User: The target is the proteasome lid subunit RPN8/RPN11 from Bradyrhizobium, possibly a single domain of it.

Target sequence: MAISLRCAPTLIDETLESLRKAGREGTEGVVLWLAARPLASDTAIQQVFVPEYFARKDVFRIPPSGMTALMSHLRTQKLALAAQVHSHPGRAYHSLADDAWAIVRHEGALSIVVPDFAMHATSHNFLEGSETYCLSSADKWLHVPKREISDYLRITA

Starting minibinder: DEKDKILKKMKKDFGLEDDDFIEKLKEFDITSLVSLYKYLKRAQKEAAKENSDEAKEYPEFVKNILKLFAED

Predicted complex (target, then binder):
């Protein structure tokens, strides 16, 4: 079941700036897209949230302190966790580690991967240059074809 | 309803018996609760794989995480 989302170009710019900042240090970045409650189809993203995270061996994780901070923020700001966006050094795809350690885990959640440390991404080319995945009811991340992306995510002011 | 279902799973799987704490969890959106539940299940499984001594302490680890963001 898909939950269609709307995101303003300024929030795409914030997302990309955070990912590029991590990329200038040679690391993958991640942000979370937060929305008003209840999370429903045609919901506008209201906030880009940068979680605390670290790499541990072969696995990227949010530590307990990071998860606590995220949940406290969601509670006090009355927001819902809608989607995640992260970068890769090279090609955009959802690796097995990405599948396993994705932060957003509700049915219909979106996970978006931006290639090349987001060096070339803009709000104008974001959808064309990224790869989007949707979490199925079977807890599997399914690739969203570019021709179908507007059913899941629209960039609107 | 759906929140009641996920909260029952959390109580069962993580041994949560504090009713006041469970009531505070109802303040979250259902999608956030599902993400939290799956995070805790993953952490529980990873603790069991990597170190049996730490797996014995996993219930306390879960309580500490949930307590930290349930307090105002």

Advisor: All structures and outcomes here are computed predictions, untested by experiment.

User: True or false: a variant with the binder swaps S32A and E50R is predicted to outperform the starting design.

Advisor: True, it is predicted to bind better. S32 hydrogen bonds to the target's L81 backbone, whereas A32 rests against target M71, so a small nonpolar side chain may suit this spot. Position 50 has no lasting target contact either way. Neither swap is tested alone, and both enter the parent sequence, the best design so far.

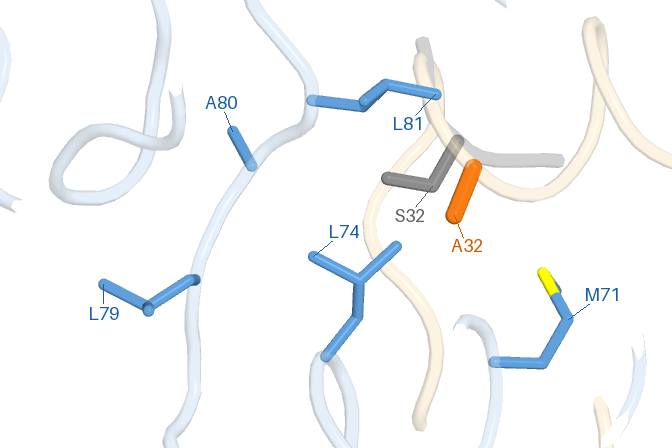
S32A near target M71 and L81, with the old side chain gray, the new one orange and target residues blue. In every panel, a dashed line is a polar contact in that particular model; the discussion ignores those that don't recur across predictions.

User: True or false: with L36R and A43R, predicted binding falls below that of the parent sequence.

Advisor: True, it is predicted to bind far less well. In the parent sequence, L36 lies against target M67 and M71, and A43 grazes target W101. The variant has no reliable placement on the target, plausibly because long, charged arginines fit poorly beside these nonpolar groups. Both swaps are dropped.

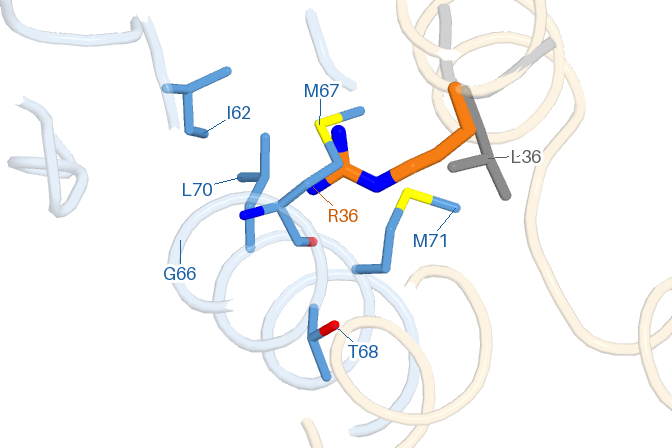
L36R laid onto the earlier design's pose, near target M67 and M71.

User: What do T31N, R42L, K63L and L68Q do to predicted binding?

Advisor: They strengthen it in the prediction. N31 keeps contact with target L39 and H106 but lets go of L81. L42 leaves target A100 and stays on W101, whose ring suits a nonpolar neighbour. Q68 gives up target T68, and position 63 remains off the interface. Meanwhile binder Y39 gains target W101 and A102, and binder S35 settles against target R105. The credit cannot be divided, and all four swaps are kept.

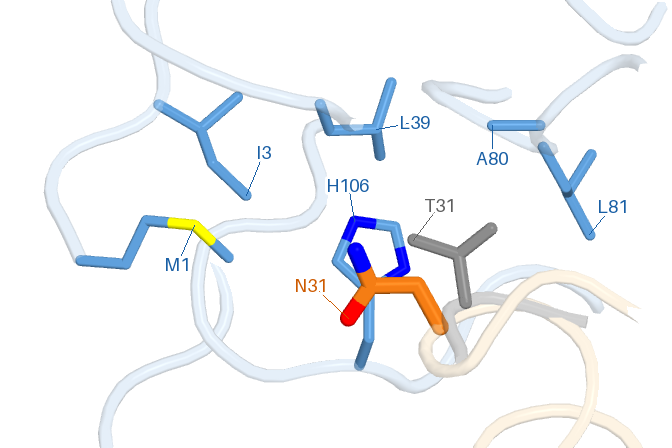
T31N beside target L39, L81 and H106.

User: Characterise the expected effect of L42R with Y58M.

Advisor: Unfavourable: predicted binding suffers. R42 adds a hydrogen bond to the target's A100 backbone, but the recent gains at binder Y39 and S35 disappear. Y58, on helix 4, covers target F60, P63 and P64 and hydrogen bonds to the I62 backbone, while M58 holds none of these. Either loss could matter, and the parent sequence stands.

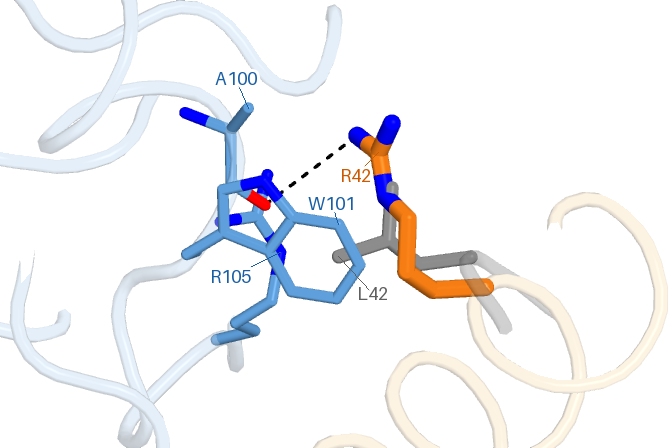
L42R with target A100, W101 and R105.

User: Briefly, what is the expected effect of L42R, E46K, I65V and F69L?

Advisor: They are expected to diminish binding. R42 still touches target W101 but sits near R105, where like charges may repel, and binder Y39 and S35 again lose those contacts. K46 abandons target V59 and W101, V65 only brushes T68, and L69 moves from target S72 and T76 to M71. None is kept.

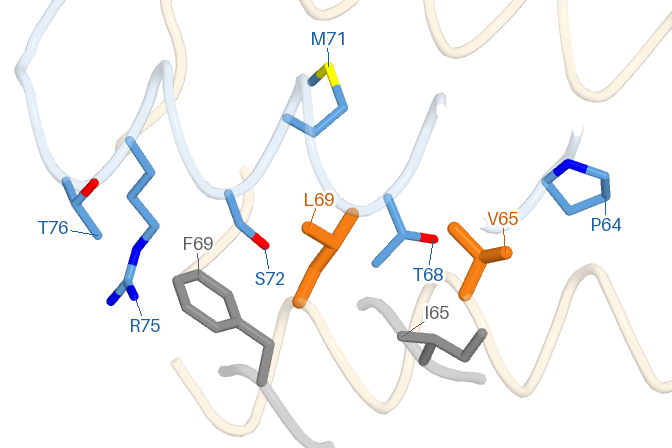
F69L and I65V near target T68, M71 and S72.

User: Is the D29E, N31D variant predicted to bind more strongly?

Advisor: No, it is predicted to bind more weakly. In the binder's loop, E29 keeps target R37 but loses A80. D31 adds target A80 and L81, including a backbone hydrogen bond. Placing a charge among these nonpolar residues may cost more than the contacts return. Both swaps are discarded.

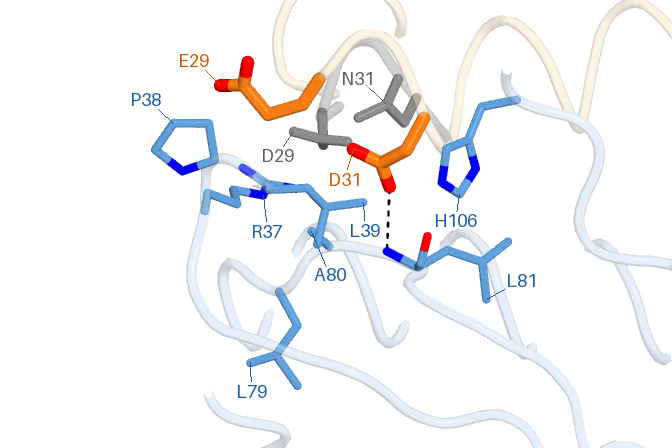
N31D and D29E near target R37, L39, A80 and L81.

User: True or false: the F28Y, I65V variant would outperform the parent sequence in the prediction.

Advisor: True, it is predicted to bind better. Y28 lies against target M71 and R75 as phenylalanine does, and the smaller V65 still touches target T68. That threonine gains binder F69 and loses binder L66. Such small rearrangements do not clearly explain the improvement. Both swaps join the parent sequence.

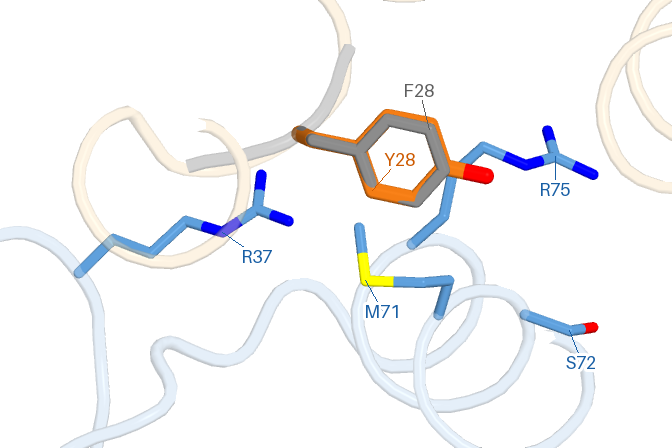
F28Y beside target M71 and R75.

User: True or false: E46H with F61Y lowers predicted binding.

Advisor: False; it is predicted to bind about as well. H46 takes over the glutamate's contact with target W101. Y61 stays on target P64 and also reaches T68. Both positions seem to have some latitude, but the parent sequence is unchanged.

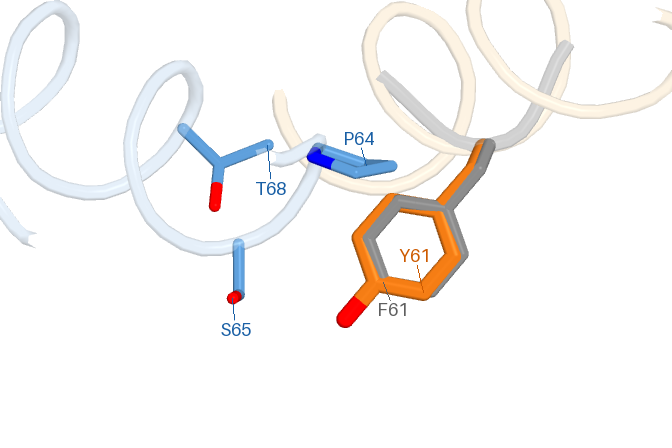
F61Y near target P64 and T68.

User: What do E27H, Y28I, K38W and L66K do to modelled binding?

Advisor: They weaken predicted binding greatly, and the binder shifts position. H27 loses the salt bridge to target R75. W38 loses the one to target D139, along with a hydrogen bond to the R105 backbone. K66 leaves target M71, though I28 retains M71 and R75. The broken charge pairs are plausible causes, but no swap is isolated, and none is kept.

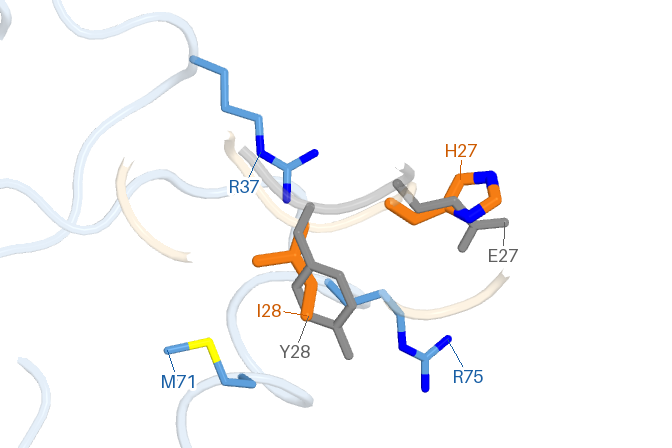
Y28I and E27H near target R37, M71 and R75.

User: Characterise the expected effect of Y39F with L40Y.

Advisor: Very unfavourable: predicted binding drops sharply. Binder Y39, on helix 3, nestles among target F60, I62, M67, W101, A102, I103 and R105, and hydrogen bonds to the I62 backbone. F39 retains only packing with I62 and M67. Position 40 has no stable target contact before or after, though added bulk there could disturb its neighbour. The pair is dropped, with the cause unresolved.

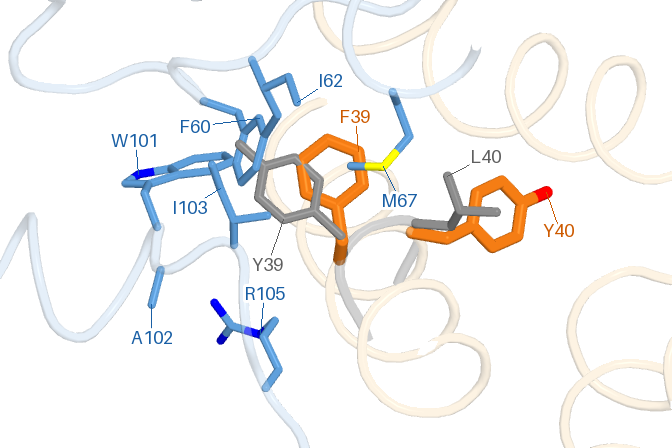
Y39F and L40Y with target I62, M67 and W101.

User: In short, what should I expect from L36E, L42Y, L66W and F69L?

Advisor: Expect much weaker binding. E36 puts a charge against target M67 and M71, probably a poor match for methionines. Y42 adds target A100, W66 loses M71, and L69 trades T68 and S72 for M71. Binder Y58 also loses its hydrogen bond to target I62. The swaps share the blame, and all are discarded.

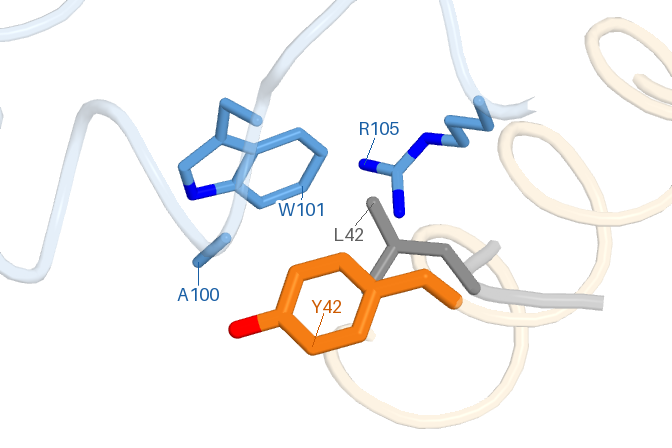
L42Y beside target A100 and W101.

User: Is the L40Y, E46H variant predicted to bind more strongly?

Advisor: No, it is predicted to bind far more weakly. Y40 now reaches target M67, and H46 stays on W101. However, binder Y39 loses target I103, binder L42 loses W101, and binder Y58 loses its bond to I62. Since E46H appears in an earlier neutral variant, L40Y is the likelier cause. Neither is kept.

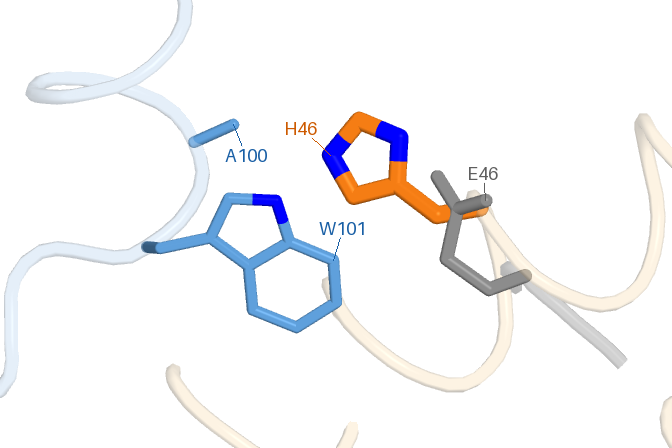
E46H beside target A100 and W101.

User: True or false: the E27Y, V34H, E54F, F61L variant is predicted to beat the parent sequence.

Advisor: False, it is predicted to underperform. Y27 keeps its backbone hydrogen bond to target R37 but cannot form the salt bridge with R75. H34 and L61 stay on target H106 and P64, respectively, and the binder's new F54 meets the target's own F54. That nonpolar contact may not make up for the lost charge pair. The parent sequence stays.

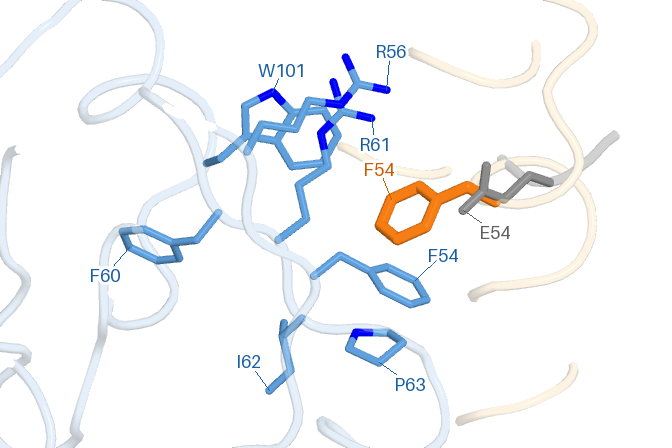
E54F near target F54, F60 and R61.

User: True or false: A32R, Y39F, A43G and V62L reduce predicted binding.

Advisor: True, predicted binding is far poorer. No dependable bound arrangement emerges, so new contacts cannot be read. In the parent sequence, A32 skims target M71 and L74, Y39 bonds to I62, A43 touches F60, and V62 meets P64, M67 and T68. Larger residues at 32 and 62 might crowd the interface, and glycine could loosen helix 3. All four are dropped.

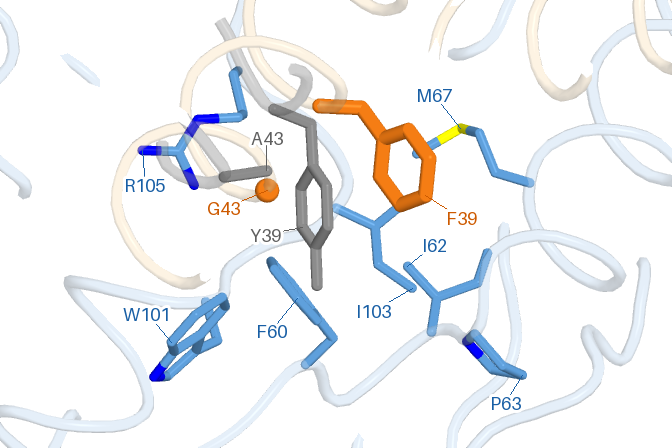
Y39F and A43G laid onto the earlier design's pose, near target F60, I62 and W101.

User: What do S35N and Y39F do to predicted binding?

Advisor: They weaken it severely in the prediction. N35 keeps the serine's hydrogen bond to the target's R105 backbone and adds one to I103. F39 loses its bond to target I62 and its packing on F60, W101, A102 and I103. The larger asparagine might hinder the ring from seating, though the swaps are not separated here. Neither is retained.

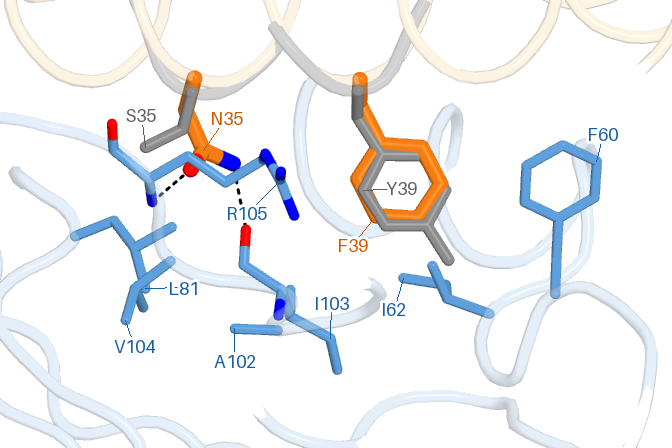
Y39F and S35N near target I62, I103 and R105.

User: Characterise the expected effect of F21E, N31D, L42R and Y58M.

Advisor: Strongly unfavourable: predicted binding is much worse. Position 21 remains away from the target, and D31 keeps target L39 and H106. R42 adds target A100, but binder Y39 comes off W101, as in every return to arginine at 42. M58 again forfeits the tyrosine's hold on target F60, I62, P63 and P64. The parent sequence remains.

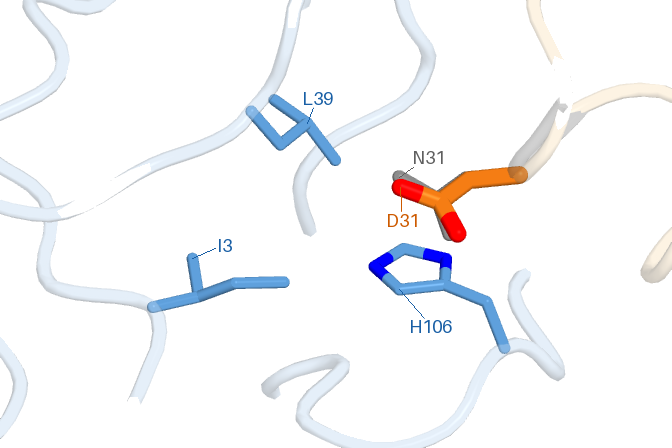
N31D beside target I3, L39 and H106.

User: Briefly, what is the expected effect of L40Y with F61Y?

Advisor: It is expected to diminish binding greatly. Y61 stays on target P64, while Y40 only grazes P64 and M67. Binder Y39 loses target I103, and binder V62 loses T68. F61Y is tolerated alongside E46H, whereas every L40Y variant fares badly, suggesting that a ring at 40 upsets the surrounding packing. Both are dropped.

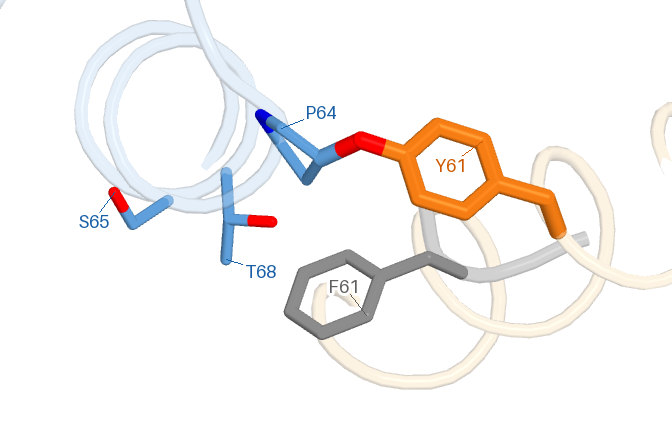
F61Y with target P64, S65 and T68.

User: Is the D29S, F61Y variant predicted to bind more strongly?

Advisor: No, predicted binding is comparable. S29 preserves the contacts with target R37 and A80, so a negative charge seems unnecessary here. Y61 adds target T68 to P64 without evident benefit. The parent sequence is retained.

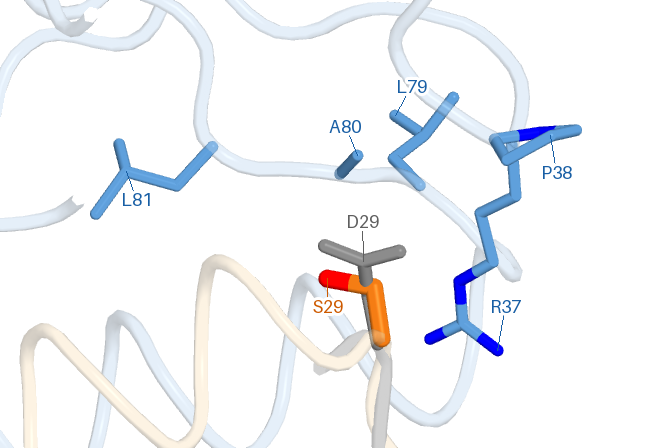
D29S near target R37 and A80.

User: True or false: the Y39F, F69V variant is predicted to outperform the parent sequence.

Advisor: False, the two are predicted to roughly tie. F39 loses the hydrogen bond to target I62 and the contact with I103, but keeps the rest of its pocket. V69 leaves target T68 and only brushes S72 and R75, while binder Y58 gains target M67 and a bond to the P63 backbone. The hydroxyl at 39 therefore seems dispensable here, and the earlier Y39F losses may depend on the accompanying swaps. The parent sequence is unchanged.

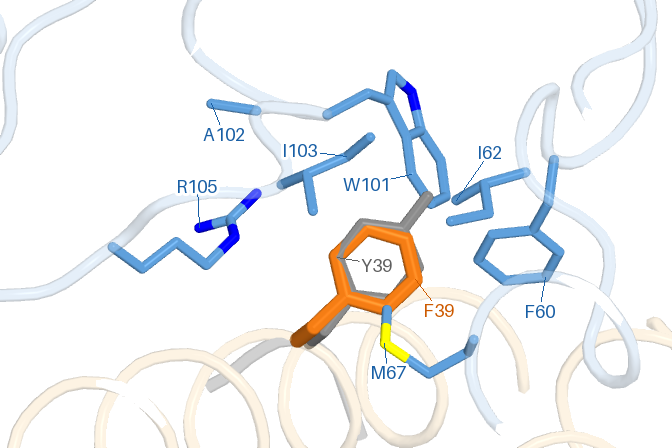
Y39F among target F60, I62, M67 and W101.

User: Which design is best overall, and what does this target want?

Advisor: The best carries F28Y, T31N, S32A, R42L, E50R, K63L, I65V and L68Q. It is predicted to bind far better than the starting design, with a confidently modelled interface.

Final sequence: DEKDKILKKMKKDFGLEDDDFIEKLKEYDINALVSLYKYLKLAQKEAAKRNSDEAKEYPEFVLNVLKQFAED

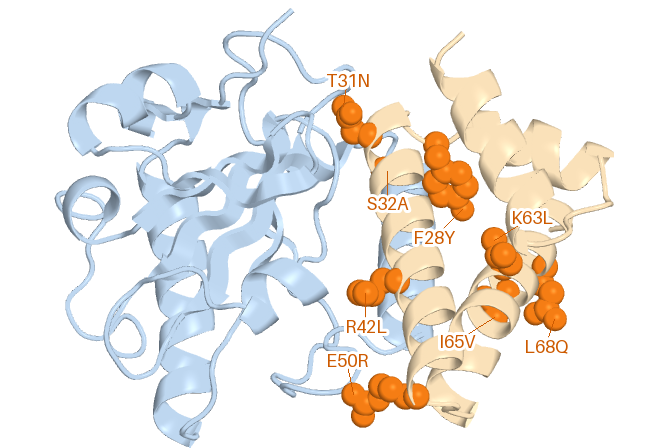
The final complex, with the target pale blue, the binder pale orange and side chains that differ from the start as orange spheres.

The predictions favour an aromatic ring at binder position 39, well seated among target F60, I62, M67 and W101, and tyrosine at 58 against target F60, P63 and P64. Nonpolar L36, L42 and V62 surround these rings, while the binder's Y28 and L66 cover target M71. Small residues suit 32, 35 and 43, with S35 bonding to the target's R105 backbone. The best design also pairs binder E27 with target R75 and binder K38 with target D139, and keeps a neutral residue at 31. Positions 29, 46, 61 and 69 tolerate some substitutions.

The predictions argue most clearly against tyrosine at 40. Variants with a charge at 36, aspartate at 31, arginine restored at 42, methionine at 58 or a broken salt bridge also fare worse, although these swaps always come with others. Extra contacts do not guarantee better predicted binding, especially when they come with looser packing at 39 and 58.